# Mutating a minibinder against an HK97 gp10 family phage protein

The target is an HK97 gp10 family phage protein from Acetobacteraceae.

Target sequence: MGRAPTKFSFLKDVEIVAKKTGVQKSPRDAFIAAIDKQIDAAETLRDGKDLQTGKKASRLWFKTDFAGNITTDIRYGARTIDLPGMTKGKTFKVGQGYDTLIGFYEKVRESAEAGEFDDILIKMSSEIASRLGR

Starting binder: GEAEQIIEEIIQEFKNDLQALQFLLQALEQEDEDDAREFIRQLARRLGREPQYQEMFRRFRRIFQNPRQRREFIREMRRRRRELRRRQQQ

Predicted complex (target, then binder):
């Protein structure tokens, strides 16, 4: 029972507690989930099935050319991840065949699980929040 | 009209080319205008009309930018891809 502040007298005699929030998806978990969506899309195309379209569609990171060569970006949200020491605006040539692409994504996923992307992801997550006006 | 003529040329030139159909479907499904433009450039090349490919793409873009027409074209291209896969498995 000390003196209340001069302002905000409504704070007197009320208990202030932490706001309960749900579990927040970490940048790492969000990135791994996105990798898994790309793996699922590649498996769908490998199996000769149609991808979903419309609002349920995932944006694909990979493209195939007319000869079946596959390139892919690695993305966090709508933004391409630029690896340290790598020239911006580059894409990964992963070879031919969806199994080759899946193998590449599985290696990226291992790196993500090991925390090798964490600093990059935290920085990108902060930049995205800043551009959206917090 | 003119967009429909481009569709007929796509069907005729790529009817047996599974990789080209997959490229086109991805461009349509992902709404990737740059890939759609590249596809039309390859069509123009096959037709011996590569210098005119930007004009051809401008005509095709009307289908690409119209959600109803784009969805209808996706359905047709998916049907043809399924047919081609079936023939190659026989």

All structures and binding changes here are computed predictions, not experimental observations.

## Mutant 1

Predicted affinity for the binder with Gln19 to His, Gln26 to Ser and Gln30 to Asn: badly compromised relative to the parent (the best design so far). On helix 2, Gln26 hydrogen-bonds to the target backbone at Phe62, and Gln30 at Ser58 and Leu60, while Gln19 only grazes the target. The mutant cannot be placed reliably, perhaps because Ser and Asn are too short to reach that backbone.

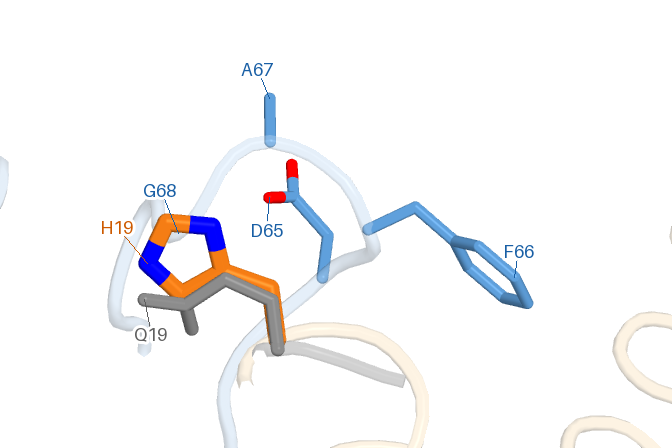
Gln19 to His near target Asp65, Phe66, Ala67 and Gly68, with the old side chain gray, the new one orange and target residues blue. Dashes in these pictures mark polar contacts in a single prediction; some don't hold up in repeat predictions, and the text doesn't count them.

## Mutant 2

Phe23 to Tyr, Asp35 to Asn and Gln42 to Thr vs. the parent: weaker predicted binding. Phe23 and Gln42 lie against target Phe66, and Asp35 forms a salt bridge with target Lys63. No dependable complex emerges, and the added hydroxyl, lost charge or shorter side chain could each be responsible.

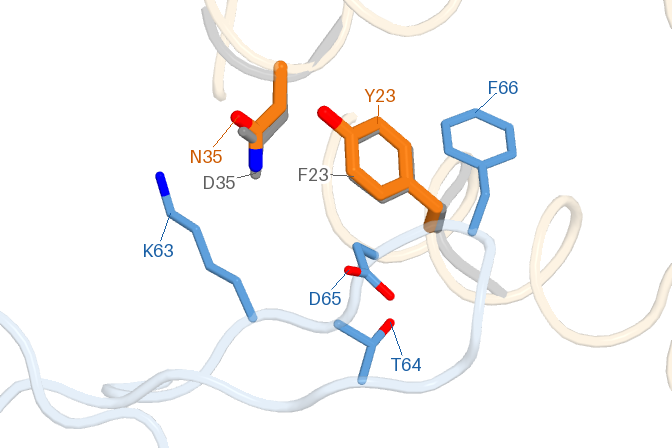
Phe23 to Tyr and Asp35 to Asn beside target Lys63, Asp65 and Phe66.

## Mutant 3

With Glu13 to Ala, Gln26 to Asn and Gln30 to Asn, interaction with the target is predicted to be strongly disfavoured. Glu13 has no lasting target contact, so suspicion again falls on the glutamines. Asn keeps their amide but is one carbon shorter, and the binding geometry becomes uncertain.

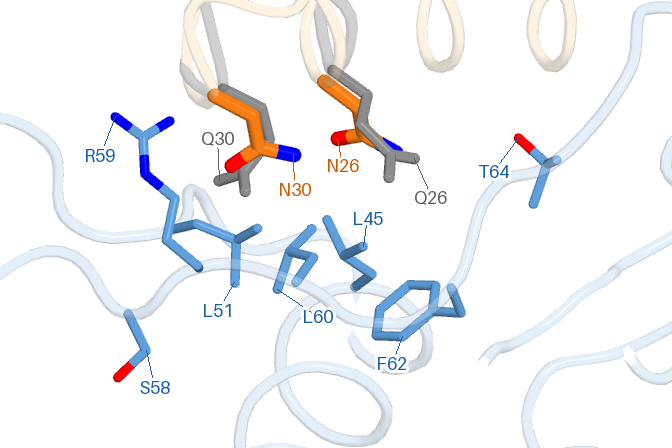
Gln26 to Asn and Gln30 to Asn, overlaid on the parent's pose, near target Ser58, Leu60 and Phe62.

## Mutant 4

Next come Asp35 to Ile and Phe39 to Met, and the result is modelled as a much looser binder than the parent. Both sit on helix 3. Ile cannot pair with the charge of target Lys63, and Met offers target Phe66 no aromatic ring. Either could explain why the model finds no convincing arrangement.

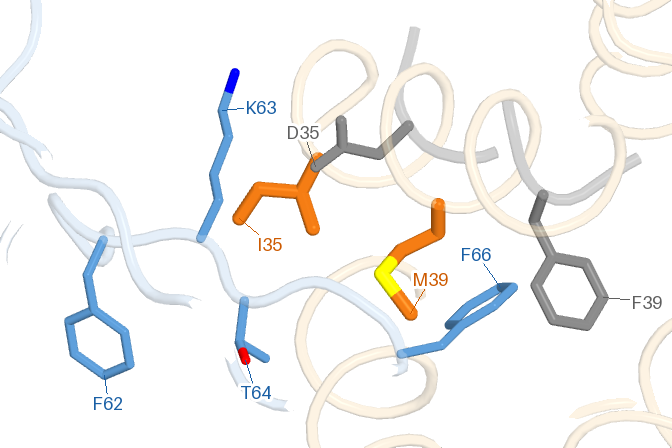
Asp35 to Ile and Phe39 to Met beside target Lys63 and Phe66.

## Mutant 5

Flag on Arg78 to Ser with Arg82 to Tyr: a large predicted affinity loss. On helix 5, Arg78 touches target Asp50 and hydrogen-bonds to the target's Leu51 backbone, while Arg82 salt-bridges Asp50. The mutant's placement is unclear, plausibly because that carboxylate loses two positive neighbours at once.

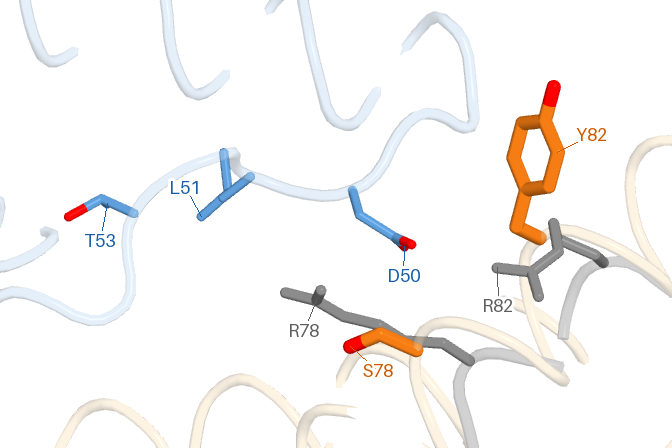
Arg78 to Ser and Arg82 to Tyr near target Asp50 and Leu51.

## Mutant 6

Predicted affinity for Glu29 to Ala with Phe39 to Leu: severely compromised. In the parent, Glu29 rests against target Thr53 and Phe39 against target Phe66. The mutant yields no trustworthy complex. Greasiness alone may not suffice at position 39, though trimming Glu29 could also matter.

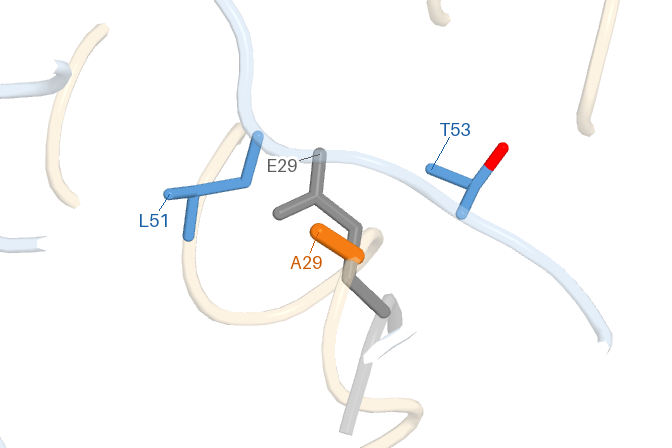
Glu29 to Ala near target Leu51 and Thr53.

## Mutant 7

Phe23 to Leu, Asp32 to Gln and Gln42 to Ser vs. the parent: far weaker in the model. Two side chains around target Phe66 shrink, and the loop residue Asp32 loses the charge it uses to pair with target Lys63. With both patches altered and no clear docking, I can't apportion blame.

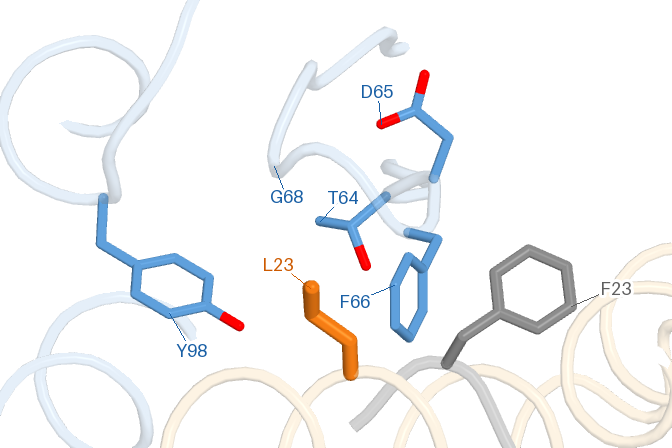
Phe23 to Leu beside target Asp65 and Phe66.

## Mutant 8

With Gln19 to His and Glu72 to Gln, interaction with the target is predicted to be strongly favoured. Where Gln19 only brushed the target, His19 settles against its Phe66, Ala67 and Gly68 and hydrogen-bonds to the Gly68 backbone. Position 72 makes no lasting contact either way, so His19 is the likelier contributor, although it isn't tested alone. This also suggests that mutant 1 suffered from its other mutations. Both changes carry forward into the new parent.

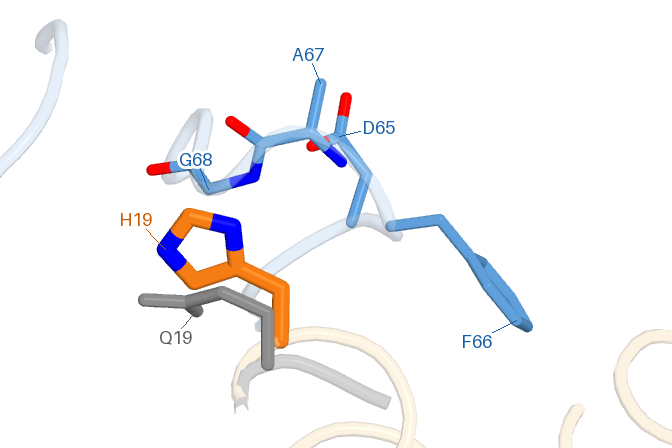
Gln19 to His beside target Phe66, Ala67 and Gly68.

## Mutant 9

Here the mutations are Glu29 to Pro, Arg78 to Tyr and Arg82 to Pro, giving a binder expected to be much looser than the parent. Both arginines salt-bridge target Asp50 in this parent, and neither replacement can. Proline may also distort helices 2 and 5, which would fit the lack of a credible complex.

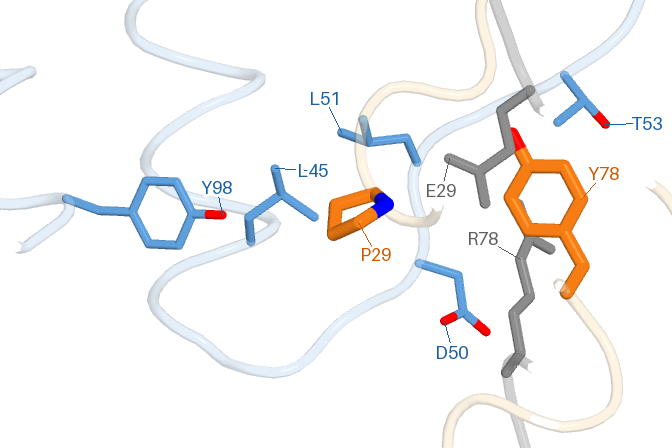
Arg78 to Tyr and Glu29 to Pro, overlaid on the parent's pose, near target Asp50, Leu51 and Thr53.

## Mutant 10

Flag on Asp35 to Leu with Phe39 to Val: a steep predicted drop in affinity. As in mutant 4, target Lys63 loses an acidic partner and target Phe66 an aromatic one. The docking is again unresolved, and the two effects can't be separated.

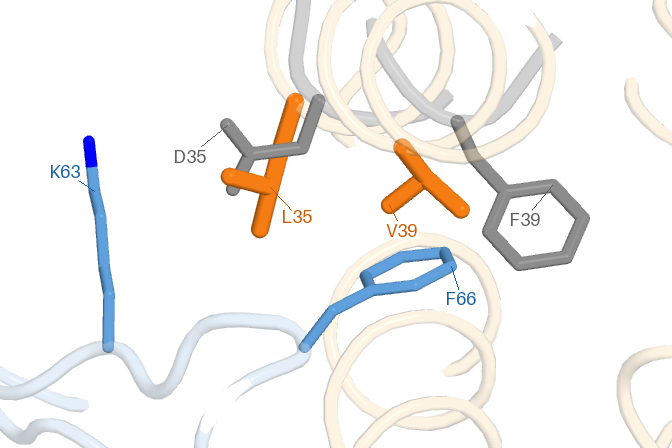
Asp35 to Leu and Phe39 to Val beside target Lys63 and Phe66.

## Mutant 11

Predicted affinity for Gln30 to Asn with Arg85 to Phe: compromised. Phe85 spreads over target Arg46, Asp47 and Gly48, where Arg85 touched only Gly48, and binder Gln22 picks up target Leu45. But Asn30 loses hold of the target's Ser58 to Leu60 stretch. Binder Gln26 also lets go of target Leu60 and Phe62, and binder Asp35 fits less closely against Lys63. I suspect the shortened side chain at 30 loosens this whole edge.

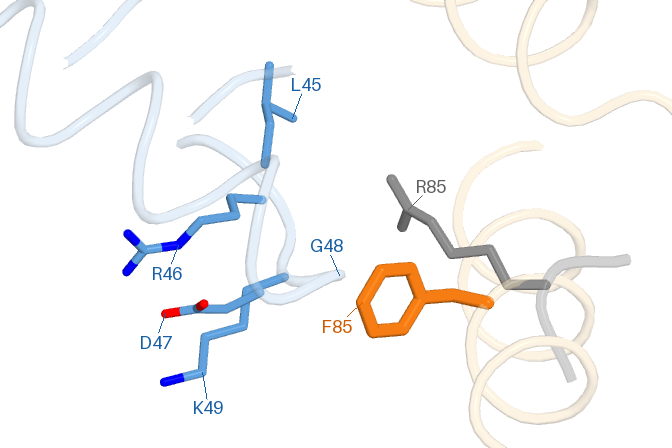
Arg85 to Phe beside target Arg46, Asp47 and Gly48.

## Mutant 12

Gln30 to Asn, Gln42 to Glu and Arg78 to Gln vs. the parent: much weaker computed binding. Besides shortening Gln30 again, this puts a charge beside target Phe66 and gives up a salt bridge to target Asp50. There is no reliable complex to inspect, but Asn30 is a recurring suspect.

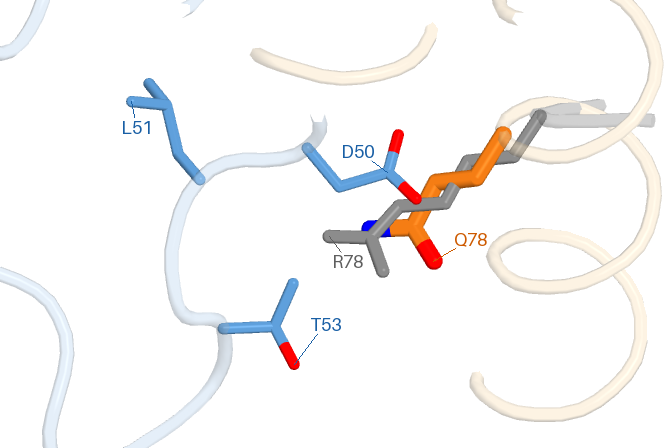
Arg78 to Gln near target Asp50 and Leu51.

## Mutant 13

With Asp17 to Ser, Arg82 to Asn and Arg85 to Lys, interaction is expected to be heavily disfavoured. The loop residue Asp17 hardly reaches target Phe66, and Lys keeps the positive charge near target Gly48. The mutant's position is uncertain, but losing the bridge from Arg82 to target Asp50 seems the likeliest cause.

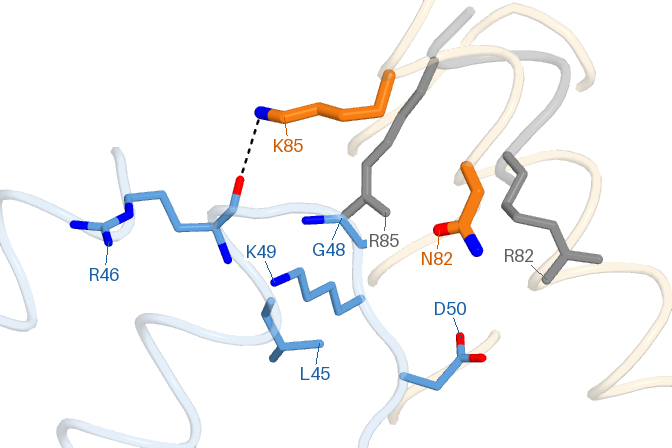
Arg85 to Lys and Arg82 to Asn near target Gly48 and Asp50.

## Mutant 14

This one combines Asp17 to Glu, Asp35 to Tyr and Gln42 to Met, and is modelled as a looser binder than the parent. Glu17 has no stable contact, and Met42 still meets target Phe66. Tyr35 leans on target Lys63 but cannot form a salt bridge, and binder Asp32 loses its bridge too. That lysine appears to want charged partners more than bulk.

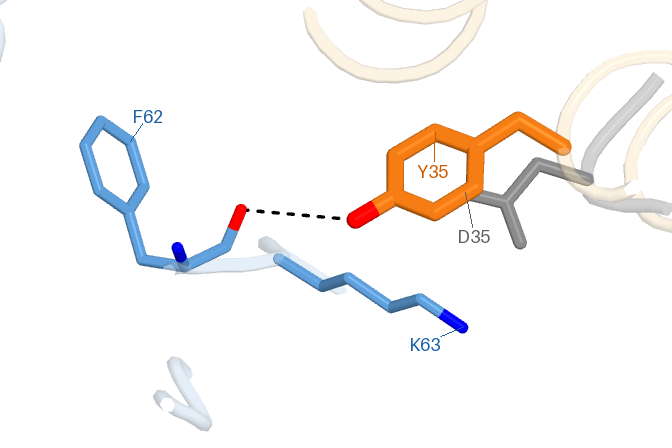
Asp35 to Tyr beside target Phe62 and Lys63.

## Mutant 15

Flag on Phe23 to Trp with Arg81 to Tyr: a major predicted affinity loss. Trp may be too bulky for the spot Phe23 fills against target Asp65 and Phe66, and Tyr cannot replace the salt bridge from Arg81 to target Asp50. Without a well-defined complex, both explanations stay open.

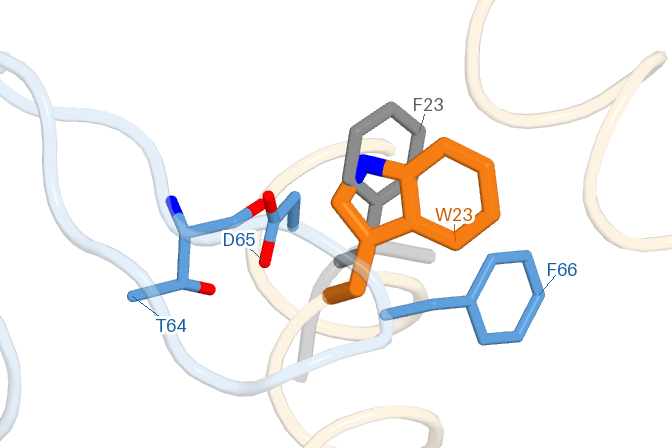
Phe23 to Trp beside target Asp65 and Phe66.

## Mutant 16

Predicted affinity for His19 to Asp with Arg85 to Ile: compromised. Asp19 keeps the histidine's contacts, including the hydrogen bond to target Gly68, and Ile85 still touches target Gly48. However, binder Arg81 trades its salt bridge with target Asp50 for a hydrogen bond to the Leu45 backbone. That trade, or a new negative charge near target Asp65, might account for the loss.

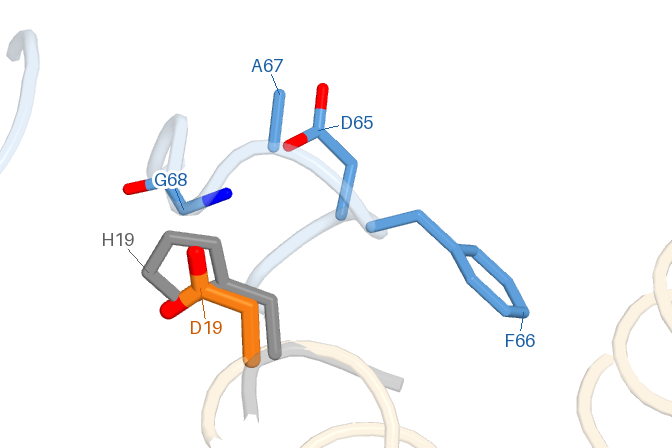
His19 to Asp near target Asp65, Phe66, Ala67 and Gly68.

## Mutant 17

Arg71 to Glu, Arg78 to Gln and Arg85 to Phe vs. the parent: far stronger predicted binding. Phe85 covers target Asp47 as well as Gly48, plausibly because a flat ring lies well against a glycine-containing loop. Gln78 still touches target Asp50, but without the salt bridge or the Leu51 hydrogen bond. Position 71 has no lasting contact before or after.

The contacts only partly explain the gain, and no mutation is isolated. Phe85 and Gln78 appeared in mutants 11 and 12 alongside Asn30, which may have masked any benefit. All three mutations are kept.

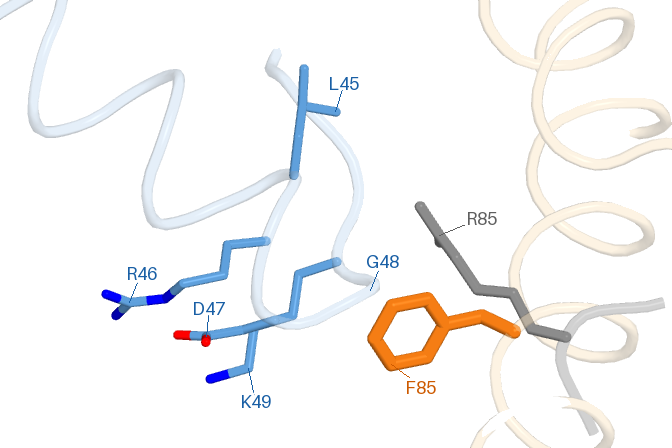
Arg85 to Phe beside target Asp47 and Gly48.

## What the target wants from a binder

Mutant 17 is the best design overall, with a confidently modelled interface and far stronger predicted binding than the start. It carries His19, Glu71, Gln72, Gln78 and Phe85.

Final binder: GEAEQIIEEIIQEFKNDLHALQFLLQALEQEDEDDAREFIRQLARRLGREPQYQEMFRRFRRIFQNPRQREQFIREMQRRRRELFRRQQQ

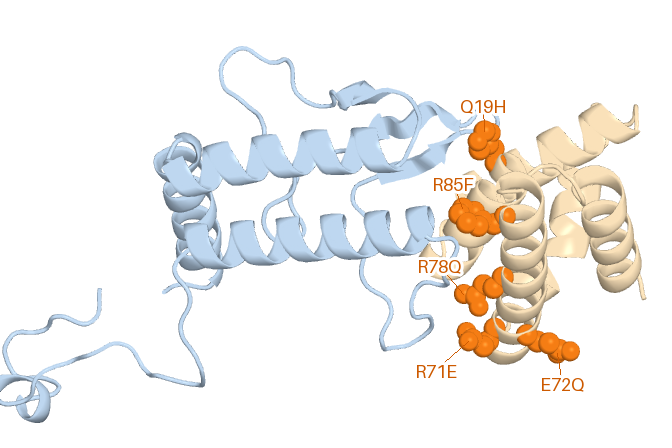
The final complex, with the target pale blue, the binder pale orange and side chains that differ from the start as orange spheres.

Since mutations always came in groups, these preferences are inferences. Around target Phe66, the predictions favour phenylalanines at binder positions 23 and 39, supported by Ala20 and Gln42, with His19 reaching the target's Gly68 backbone. Along the target backbone from Ser58 to Phe62, they favour long amides, Gln26 and Gln30.

They also favour complementary charges: binder Asp32 and Asp35 for target Lys63, and binder Arg81 and Arg82 for target Asp50. Position 78 can be a neutral Gln, and Phe85 suits the target's Asp47 and Gly48, at least together with Glu71.

The changes to avoid, going by the predictions, are shortening Gln26 or Gln30, replacing Phe23 or Phe39, neutralising those four charged residues, and putting proline into the helices.